Client: The target is a bacterial polymerase nucleotidyl transferase domain-containing protein. How does an antibody Fv cover a site that mixes exposed hydrophobic side chains, charges of both signs and a loop's polar backbone?

Target: MPAINEIMAKRDQILSTAAQYKFFNVRLFGSVLREEEKTESDIDFLVECGEDCSLFDLISLKYDLEEILGRKIDVVTPDSVHWTLKDKILQEARPI

Starting Fv: VH: QVQLQESGPGLVKPSQTLSLTCSFSGFSESISAYIDGWIRQPSGKGLEWLAYIDYLDRILYNPSLKSRLTISKDTSKNQVSLKITSVTAADTAVYFCARLDIEGRMYWGQGTLVTVSS VL: DIQMTQSTSSLSASVGDRVTITCRASQRINNLLAWYQQKPGKAVKLLIYYASRLLSGVPSRFSGSGSGTDYTLTISSLQQEDFATYFCQQSLSPQLTFGQGTKLEIK

Predicted starting complex, target first:
């Protein structure tokens, strides 16, 4: 089963978990979105946060999502990546 | 290979301001999300975090020391600095800088001893 | 604040021994726990993060386990270079707290 199907099957759980840490606008990007993932490829999420979230919250979300999906998860915000990557990620990313 | 290097005065007199600087090297330039901070350890005692500053310039100070601490960063020099005002003998410790990455891994410097003595 | 307790302040062992060091949090910390090695005059070294993940380059004789409030660092066959102080740290709360440390000494 493609990883994107598993992600969408658990969509409500993923969104609920992100909201627990006050993250919103949860989007998918990278190889899973393009269906280019290999076995053990990371799943890449882009999230947004208000003024209250922190890097500690991103780390917590990353590990909670790894427990849900059983795969390595990367979670980033627009401001957590180098500026040369930001526009590409924003243009590619799609809501789950 | 990542490196963190503390720089400090070694000896400071009571009531003066202690200033520390940490230089970072070897970290990935594609990642901008770090938390940089300072931790100290008095001789034979436990570790105590002092302050940290994140990639969005948000700051947290240890509440027991908050009024005496100032943390700042200079992104162009890849440096983070700490000042502690009105020092006493209780501020004698080894001072470490540290960096937390997006994976939750914390990297530490080698530490610099600061002695507060007349 | 989340209190981190290492009930053993020092431990004597011989090269080749299996050693366990425990750490207890005052509340559940969701595996957001790290283990560090500290030697006098040396940088503090990260060994284990997220309770059980071994940092690349750390010898495989080190392992971490536990969940909830109770966590353990294990050294499966102690080497001469492993005599050091070991401490845990939680990062569930931005108010970071550390265990008091367990000094591992040669018997």
């Amino acid at each position: 089963m493609p990883a994107i199907n598993e992600i969408m099957a658990k969509r409500d759980q993923i969104l609920s978990t992100a909201a627990q840490y006050k993250f919103f606008n949860v989007r998918l990007f990278g190889s899973v979105l393009r269906e280019e993932e290999k076995t053990e490829s990371d799943i890449d999420f882009l999230v947004e946060c208000g003024e209250d979230c922190s890097l500690f919250d991103l780390i917590s979300l990353k590990y909670d999502l790894e427990e849900i999906l059983g795969r390595k998860i990367d979670v980033v915000t627009p401001d957590s990546v180098h500026w040369t990557l930001k526009d590409k990620i924003l243009q590619e990313a799609r809501p789950i | 290979q990542v490196q963190l290097q503390e720089s400090g005065p070694g000896l400071v007199k009571p009531s003066q301001t202690l200033s520390l600087t940490c230089s970072f090297s070897g970290f990935s330039e594609s990642i901008s999300a770090y938390i940089d901070g300072w931790i100290r350890q008095p001789s034979g005692k436990g570790l105590e975090w002092l302050a940290y500053i994140d990639y969005l310039d948000r700051i947290l100070y240890n509440p027991s020391l908050k009024s005496r601490l100032t943390i700042s960063k200079d992104t162009s020099k890849n440096q983070v600095s700490l000042k502690i005002t009105s020092v006493t003998a209780a501020d004698t410790a080894v001072y470490f800088c540290a960096r937390l990455d997006i994976e939750g891994r914390m990297y530490w410097g080698q530490g610099t001893l600061v002695t507060v003595s007349s | 604040d989340i209190q981190m307790t290492q009930s053993t302040s020092s431990l004597s062992a011989s090269v080749g021994d299996r050693v366990t060091i425990t750490c207890r949090a005052s509340q559940r910390i969701n595996n957001l726990l790290a283990w560090y090695q500290q030697k006098p005059g040396k940088a503090v070294k990260l060994l284990i993060y997220y309770a059980s993940r071994l940092l690349s380059g750390v010898p495989s004789r080190f392992s971490g386990s536990g969940s909830g409030t109770d966590y353990t660092l294990t050294i499966s066959s102690l080497q001469q270079e492993d005599f050091a102080t070991y401490f845990c740290q939680q990062s569930l709360s931005p108010q970071l707290t550390f265990g008091q440390g367990t000094k591992l000494e040669i018997k």

Consultant: We compare each mutant with the baseline, the best design so far. Every structure, gain, loss and tie here is a computational estimate, not a measurement. H: and L: mark the binder's heavy and light chains, target residues have no prefix, and numbering is sequential along each chain.

Client: Does H:A33I + H:E103N + L:L32P + L:P94T hurt or help binding?

Consultant: It is predicted to hurt. H:Asn103 cannot keep the salt bridge to Lys62, L:Thr94 loses the proline's contact with Phe56, and CDR-H1 gives up hydrogen bonds to Asp79 and Ser80. With four substitutions together, none can be singled out.

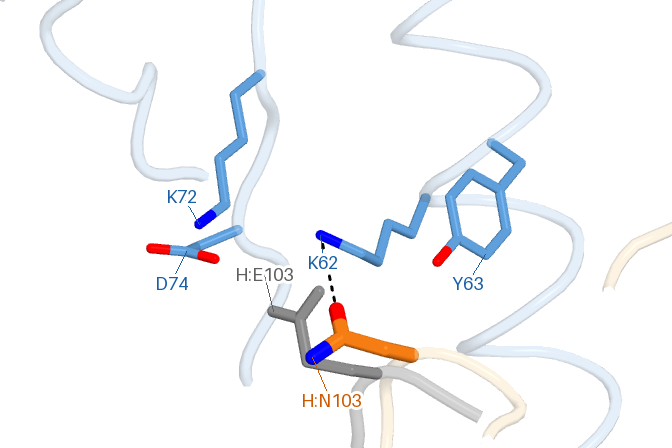
H:E103N near Lys62 and Tyr63, with the old side chain gray, the new one orange and target residues blue. These views use one predicted model apiece and draw its polar contacts as dashes; the text goes by what most predictions agree on, which may be fewer bonds.

Client: With H:A33I alone, is binding stronger or weaker?

Consultant: Weaker, by prediction. Isoleucine reaches Leu55 but loses alanine's backbone hydrogen bond with Ser80, and neighboring CDR-H1 bonds to Asp79, Ser80 and His82 disappear. The branched side chain probably disturbs the fit between the two loops.

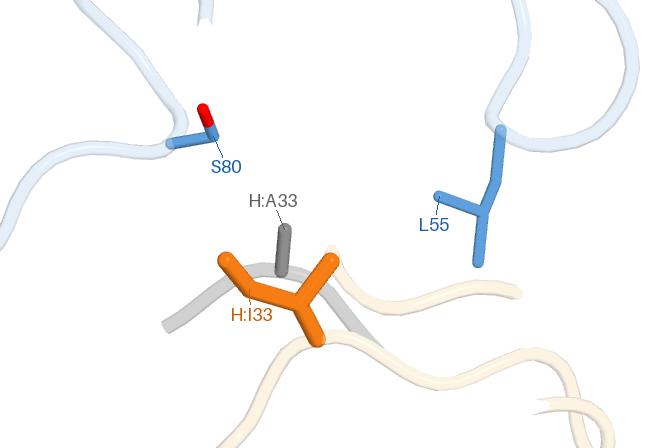
H:A33I beside Leu55 and Ser80.

Client: What would you expect H:L100T to do?

Consultant: I would expect it to weaken binding greatly. This CDR-H3 leucine rests against Phe56 and Ile59, which the shorter, more polar threonine hardly reaches. Some CDR-H1 hydrogen bonds also go, suggesting that this hydrophobic contact steadies the wider interface.

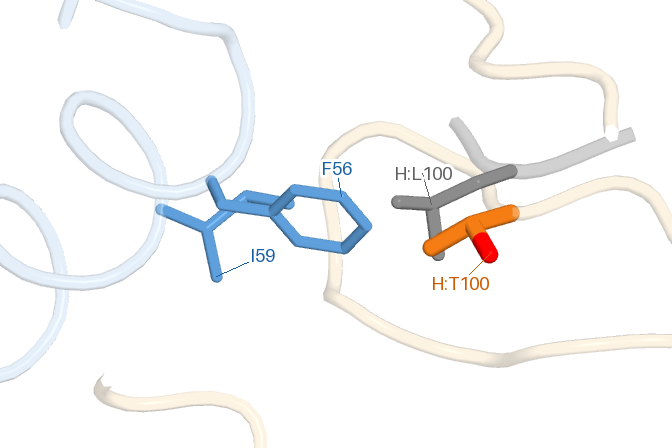
H:L100T beside Phe56 and Ile59.

Client: Is H:E103N alone likely to strengthen binding?

Consultant: No, it is expected to weaken it. Asparagine in this CDR-H3 position keeps the backbone hydrogen bond to Tyr63 and touches Lys62, but cannot pair with its charge. That seems costly in this baseline, although L:Arg53 gains a salt bridge with Glu67.

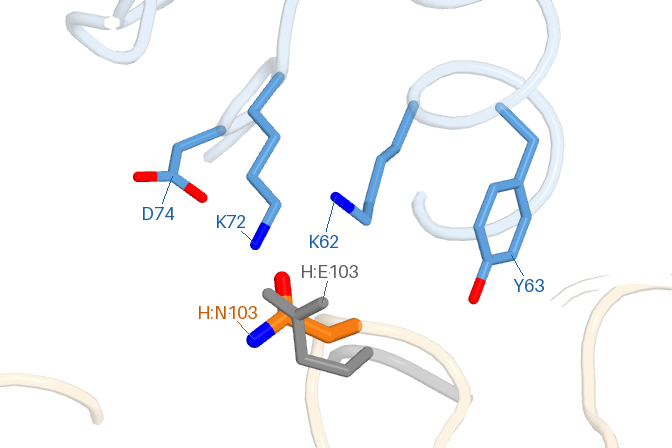
H:E103N among Lys62, Tyr63, Lys72 and Asp74.

Client: Where does H:I35M stand against the baseline?

Consultant: Ahead in predicted binding, so it becomes the baseline. In CDR-H1, methionine keeps Phe56 but leaves Leu55, which H:Leu100 picks up. H:Tyr52 loses Phe56, and H:Ser32 loses its bond to Val81. A flexible side chain may let the patch settle better, but the contacts don't clearly explain the gain.

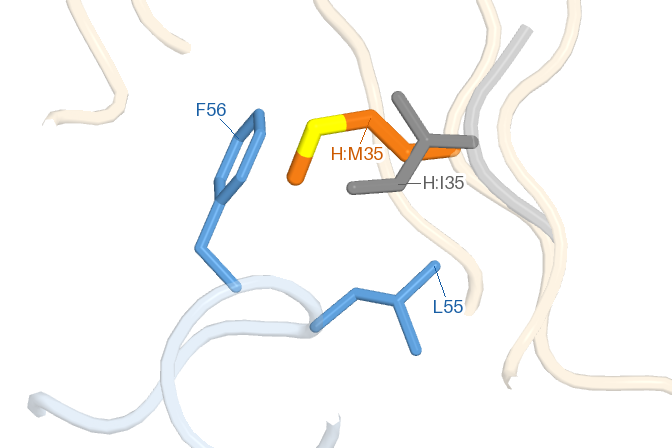
H:I35M beside Leu55 and Phe56.

Client: Does L:S91Y make the binder stick better?

Consultant: No, modelled binding stays roughly where it is. This CDR-L3 position trades contact with Phe56 for packing and a hydrogen bond with Tyr63. The exchange appears even, and serine stays.

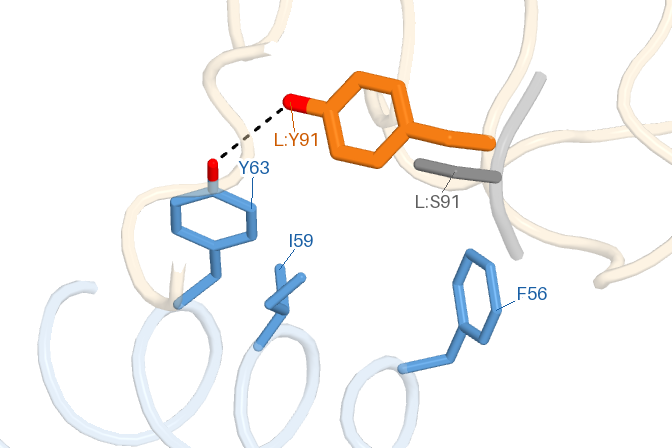
L:S91Y among Phe56, Ile59 and Tyr63.

Client: Does H:S32Y + H:L56F + H:E103I + L:Y49S help or hurt?

Consultant: It hurts badly in the prediction. In the baseline, H:Ser32 and H:Leu56 meet the loop around Asp79, H:Glu103 pairs with Lys62, and framework L:Tyr49 grazes Tyr63. Added bulk and lost charge may both matter, but the mutant cannot be placed reliably, so its contacts are unknown.

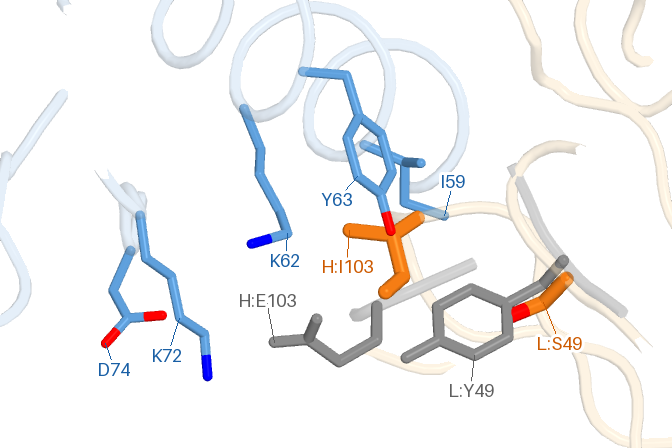
H:E103I and L:Y49S laid onto the baseline pose near Ile59, Lys62 and Tyr63.

Client: Stronger or weaker for H:I31M + H:A33R + H:E103A + L:S91D?

Consultant: Much weaker, as computed, with no dependable bound arrangement. Arginine replaces a small residue against Ser80, aspartate brings charge to a position facing Phe56, and alanine cannot pair with Lys62. Each is a plausible cause, though none is isolated.

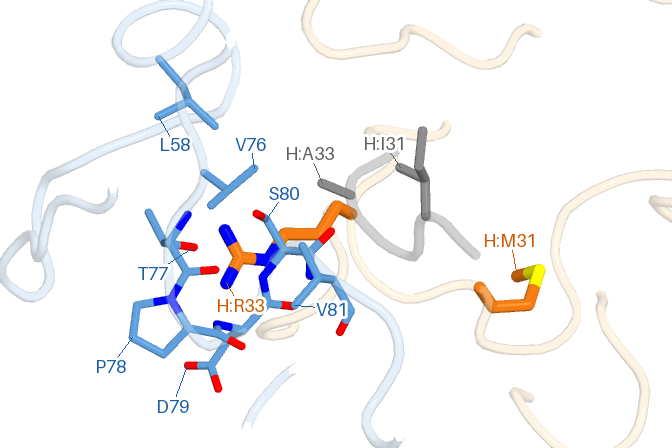
H:A33R and H:I31M laid onto the baseline pose near Val76, Asp79 and Ser80.

Client: What should H:S32I do to binding, if anything?

Consultant: It is predicted to strengthen it, and is carried forward. Serine's hydrogen bond to the Asp79 backbone goes, as does the H:Leu56 contact there. Isoleucine keeps the backbone pairing with Ser80 and lies against Ser80, Val81 and His82. Covering this loop apparently outweighs the lost polar bond.

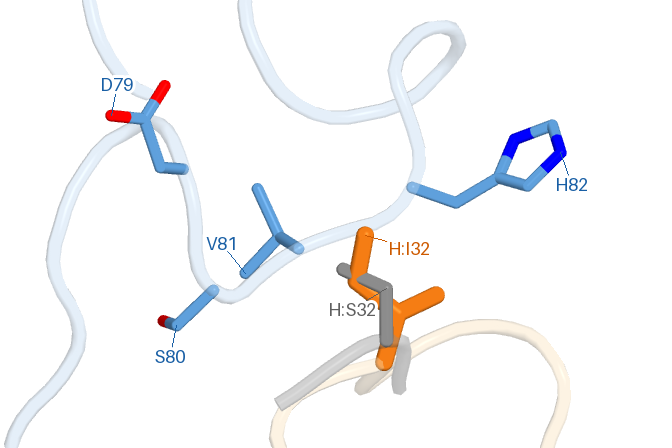
H:S32I beside Asp79, Ser80, Val81 and His82.

Client: Is H:S30I + H:M35I + H:D36I + H:Y55W likely to strengthen binding?

Consultant: Yes, the prediction favors it, making this the baseline. In CDR-H2, where tyrosine meets only Ser80, H:Trp55 also covers Leu55 and Leu58 and hydrogen-bonds to the Asp79 backbone. H:Ile30 keeps the backbone bond with His82 and adds Leu85. H:Ile35, the starting residue again, regains Leu55, while H:Ile36, like the aspartate, has no consistent target contact. Broader hydrophobic coverage is a reasonable explanation, but the credit belongs to the set.

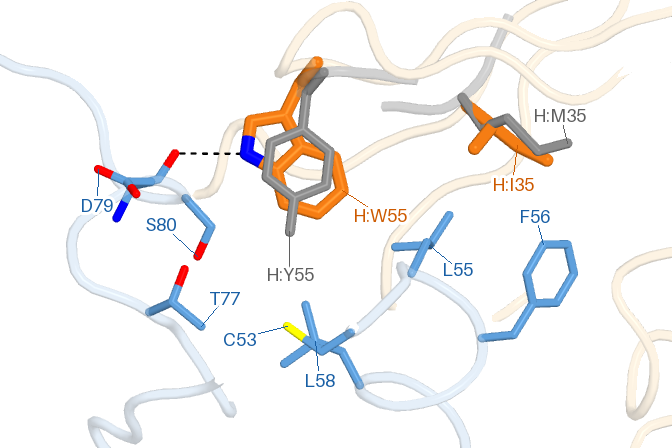
H:Y55W and H:M35I among Leu55, Phe56, Leu58, Asp79 and Ser80.

Client: Where does H:I31L stand relative to that baseline?

Consultant: Level in predicted binding. Isoleucine contacts the strand residues Asp74 and Val76, whereas leucine only brushes Val76 and Ser80. That packing seems to contribute little, and the baseline is unchanged.

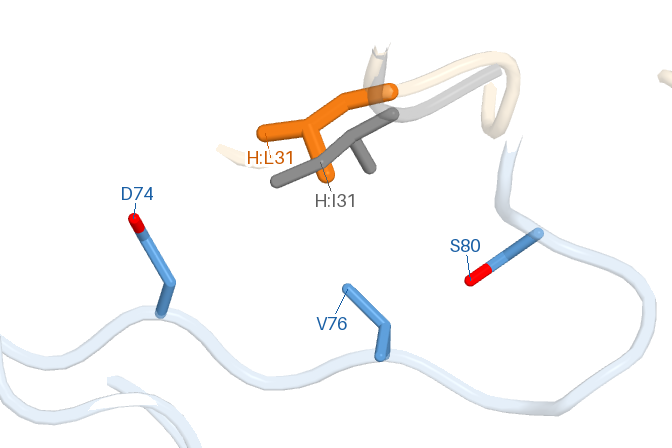
H:I31L near Asp74, Val76 and Ser80.

Client: Does H:I32L + H:I36D + H:W55Y + H:E103N improve the binder's grip?

Consultant: No, computed binding gets worse. H:Leu32 preserves the loop contacts, but H:Tyr55 loses Leu55, Leu58 and the Asp79 bond, and H:Asn103 loses salt bridges to Lys62 and Lys72. H:Asp36 has no regular target partner, so any effect there is presumably indirect.

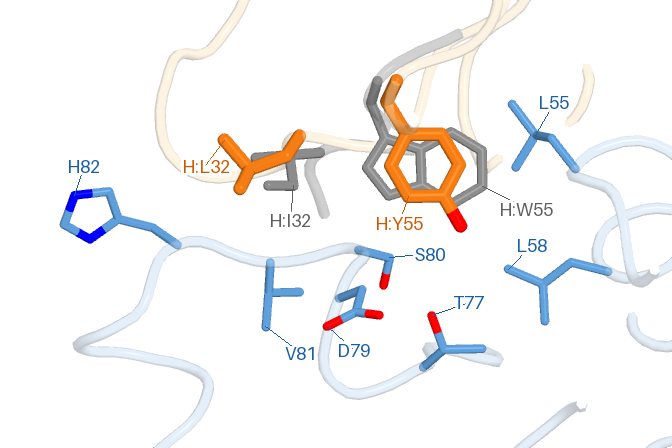
H:I32L and H:W55Y among Leu55, Leu58, Ser80 and His82.

Client: Does H:R58N hurt or help?

Consultant: Neither, by prediction. This CDR-H2 arginine hydrogen-bonds to the backbones of Glu51 and Cys53, while asparagine scarcely reaches Cys53. Water may replace those bonds at little cost. Arginine stays.

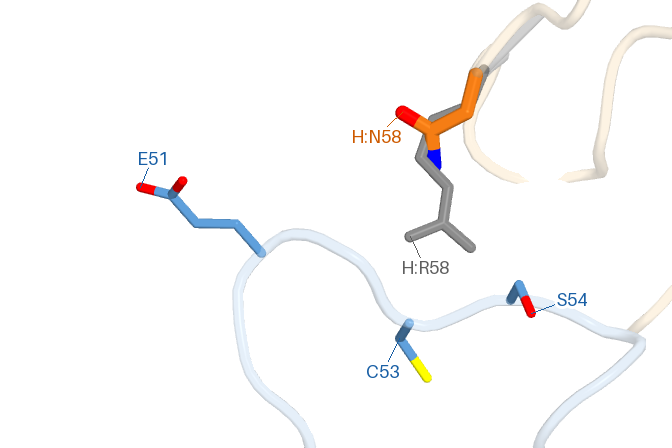
H:R58N near Glu51, Cys53 and Ser54.

Client: Is H:E29P + H:I32L + H:E103N + L:L55Q stronger or weaker?

Consultant: About equal in the model, so it is not adopted. H:Pro29 only skims His82, as glutamate does, and neither L:Leu55 nor its replacement engages the target steadily. H:Leu32 reproduces isoleucine's contacts, and H:Asn103 trades the salt bridges for a hydrogen bond to Lys62.

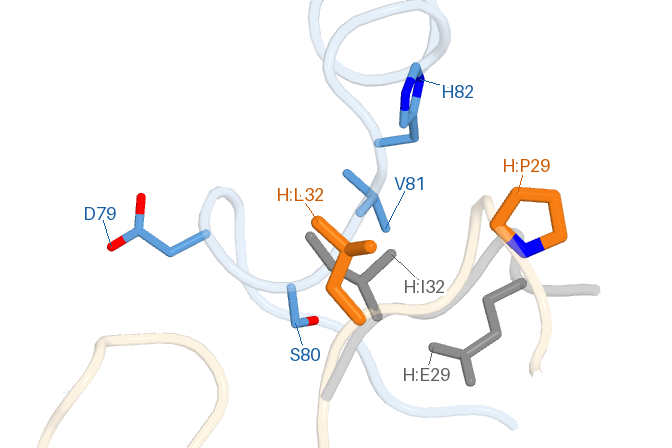
H:I32L and H:E29P near Ser80, Val81 and His82.

Client: What would you expect from H:I32Q + H:Y34V + H:I35W + H:L100W?

Consultant: A large drop in predicted binding. In the baseline, H:Ile35 and H:Leu100 both sit against Leu55 and Phe56, so two tryptophans may overcrowd that patch. Polar glutamine replaces the isoleucine covering Ser80 to His82, while valine replaces a tyrosine that only grazes Leu55. No trustworthy complex emerges, so the cause remains uncertain.

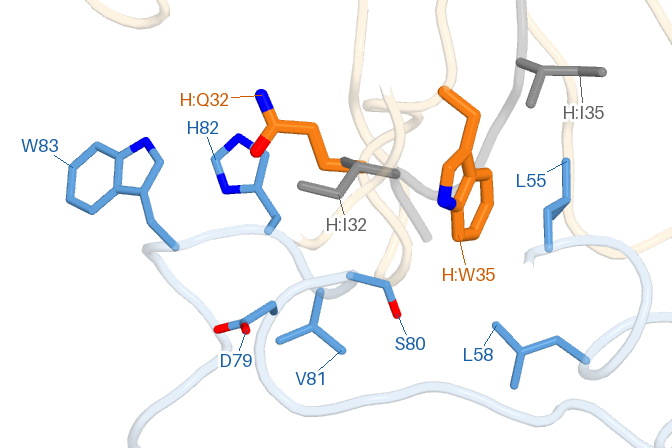
H:I32Q and H:I35W near Leu55, Leu58, Ser80, Val81 and His82.

Client: Is H:E103N alone likely to strengthen binding on this baseline?

Consultant: No, it is predicted to be neutral, unlike in the starting design. Both salt bridges go, but asparagine touches and hydrogen-bonds to Lys62, and the negative charge near Asp74 is removed. The earlier single mutant lacks that hydrogen bond, which may explain the difference, as may better packing elsewhere now. Glutamate stays.

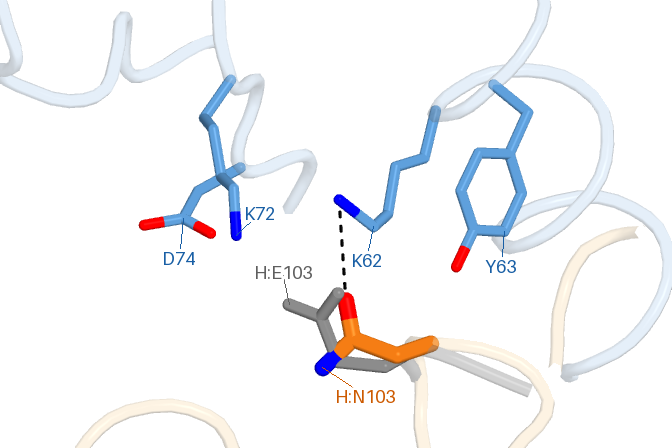
H:E103N among Lys62, Tyr63, Lys72 and Asp74.

Client: Where does H:E29K + H:W55Y + H:E103N + H:G104A stand?

Consultant: Level with the baseline in computed binding, so it is not kept. H:Lys29 only skims His82, H:Tyr55 again gives up Leu55, Leu58 and Asp79, and H:Asn103 hydrogen-bonds to Lys62. In CDR-H3, H:Ala104 settles against Ile59, which glycine scarcely reaches. That may offset losing tryptophan, though neither substitution is tested alone.

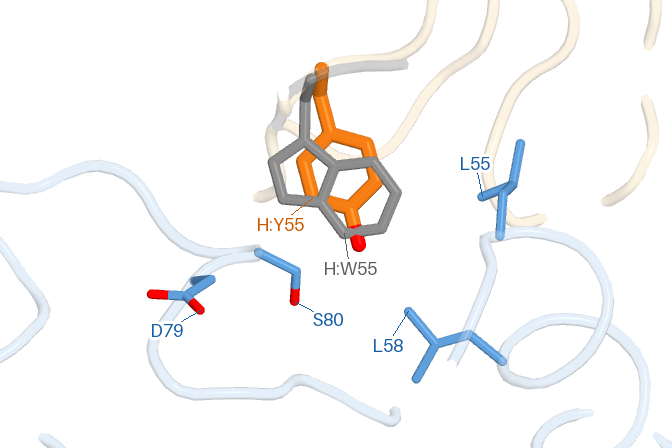
H:W55Y among Leu55, Leu58, Asp79 and Ser80.

Client: Which design comes out best overall?

Consultant: The current baseline, predicted to bind far better than the start, with a confidently modelled interface. It carries H:S30I + H:S32I + H:D36I + H:Y55W.

Final Fv: VH: QVQLQESGPGLVKPSQTLSLTCSFSGFSEIIIAYIIGWIRQPSGKGLEWLAYIDWLDRILYNPSLKSRLTISKDTSKNQVSLKITSVTAADTAVYFCARLDIEGRMYWGQGTLVTVSS VL: DIQMTQSTSSLSASVGDRVTITCRASQRINNLLAWYQQKPGKAVKLLIYYASRLLSGVPSRFSGSGSGTDYTLTISSLQQEDFATYFCQQSLSPQLTFGQGTKLEIK

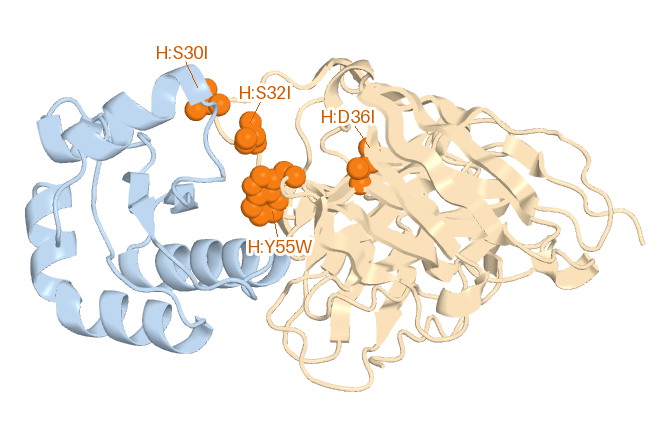
The whole final complex, with the target pale blue, the binder pale orange and side chains that differ from the start as orange spheres.

Client: So what does this target want from a binder?

Consultant: The predictions favor medium-sized hydrophobic side chains on the helical patch of Leu55, Phe56 and Ile59. H:Leu100 is the clearest case, supported by isoleucine or methionine at H:35, with L:Pro94 and L:Leu96 also meeting Phe56.

Along the Asp79 to His82 loop, they favor backbone pairing with nonpolar cover: isoleucine at H:32, where leucine makes the same contacts, and a small alanine at H:33. H:Ile30 and H:Trp55 extend that cover, though their gain comes as part of a set.

Near Lys62, glutamate at H:103 is the safer choice, although the best design tolerates asparagine. The hydrogen bonds from H:Arg58 appear dispensable.

The predictions argue against a shorter, polar residue at H:100 and branched bulk at H:33. Less certainly, because the evidence comes from combined substitutions, they also disfavor tryptophans at H:35 and H:100 together, or a charge facing Phe56.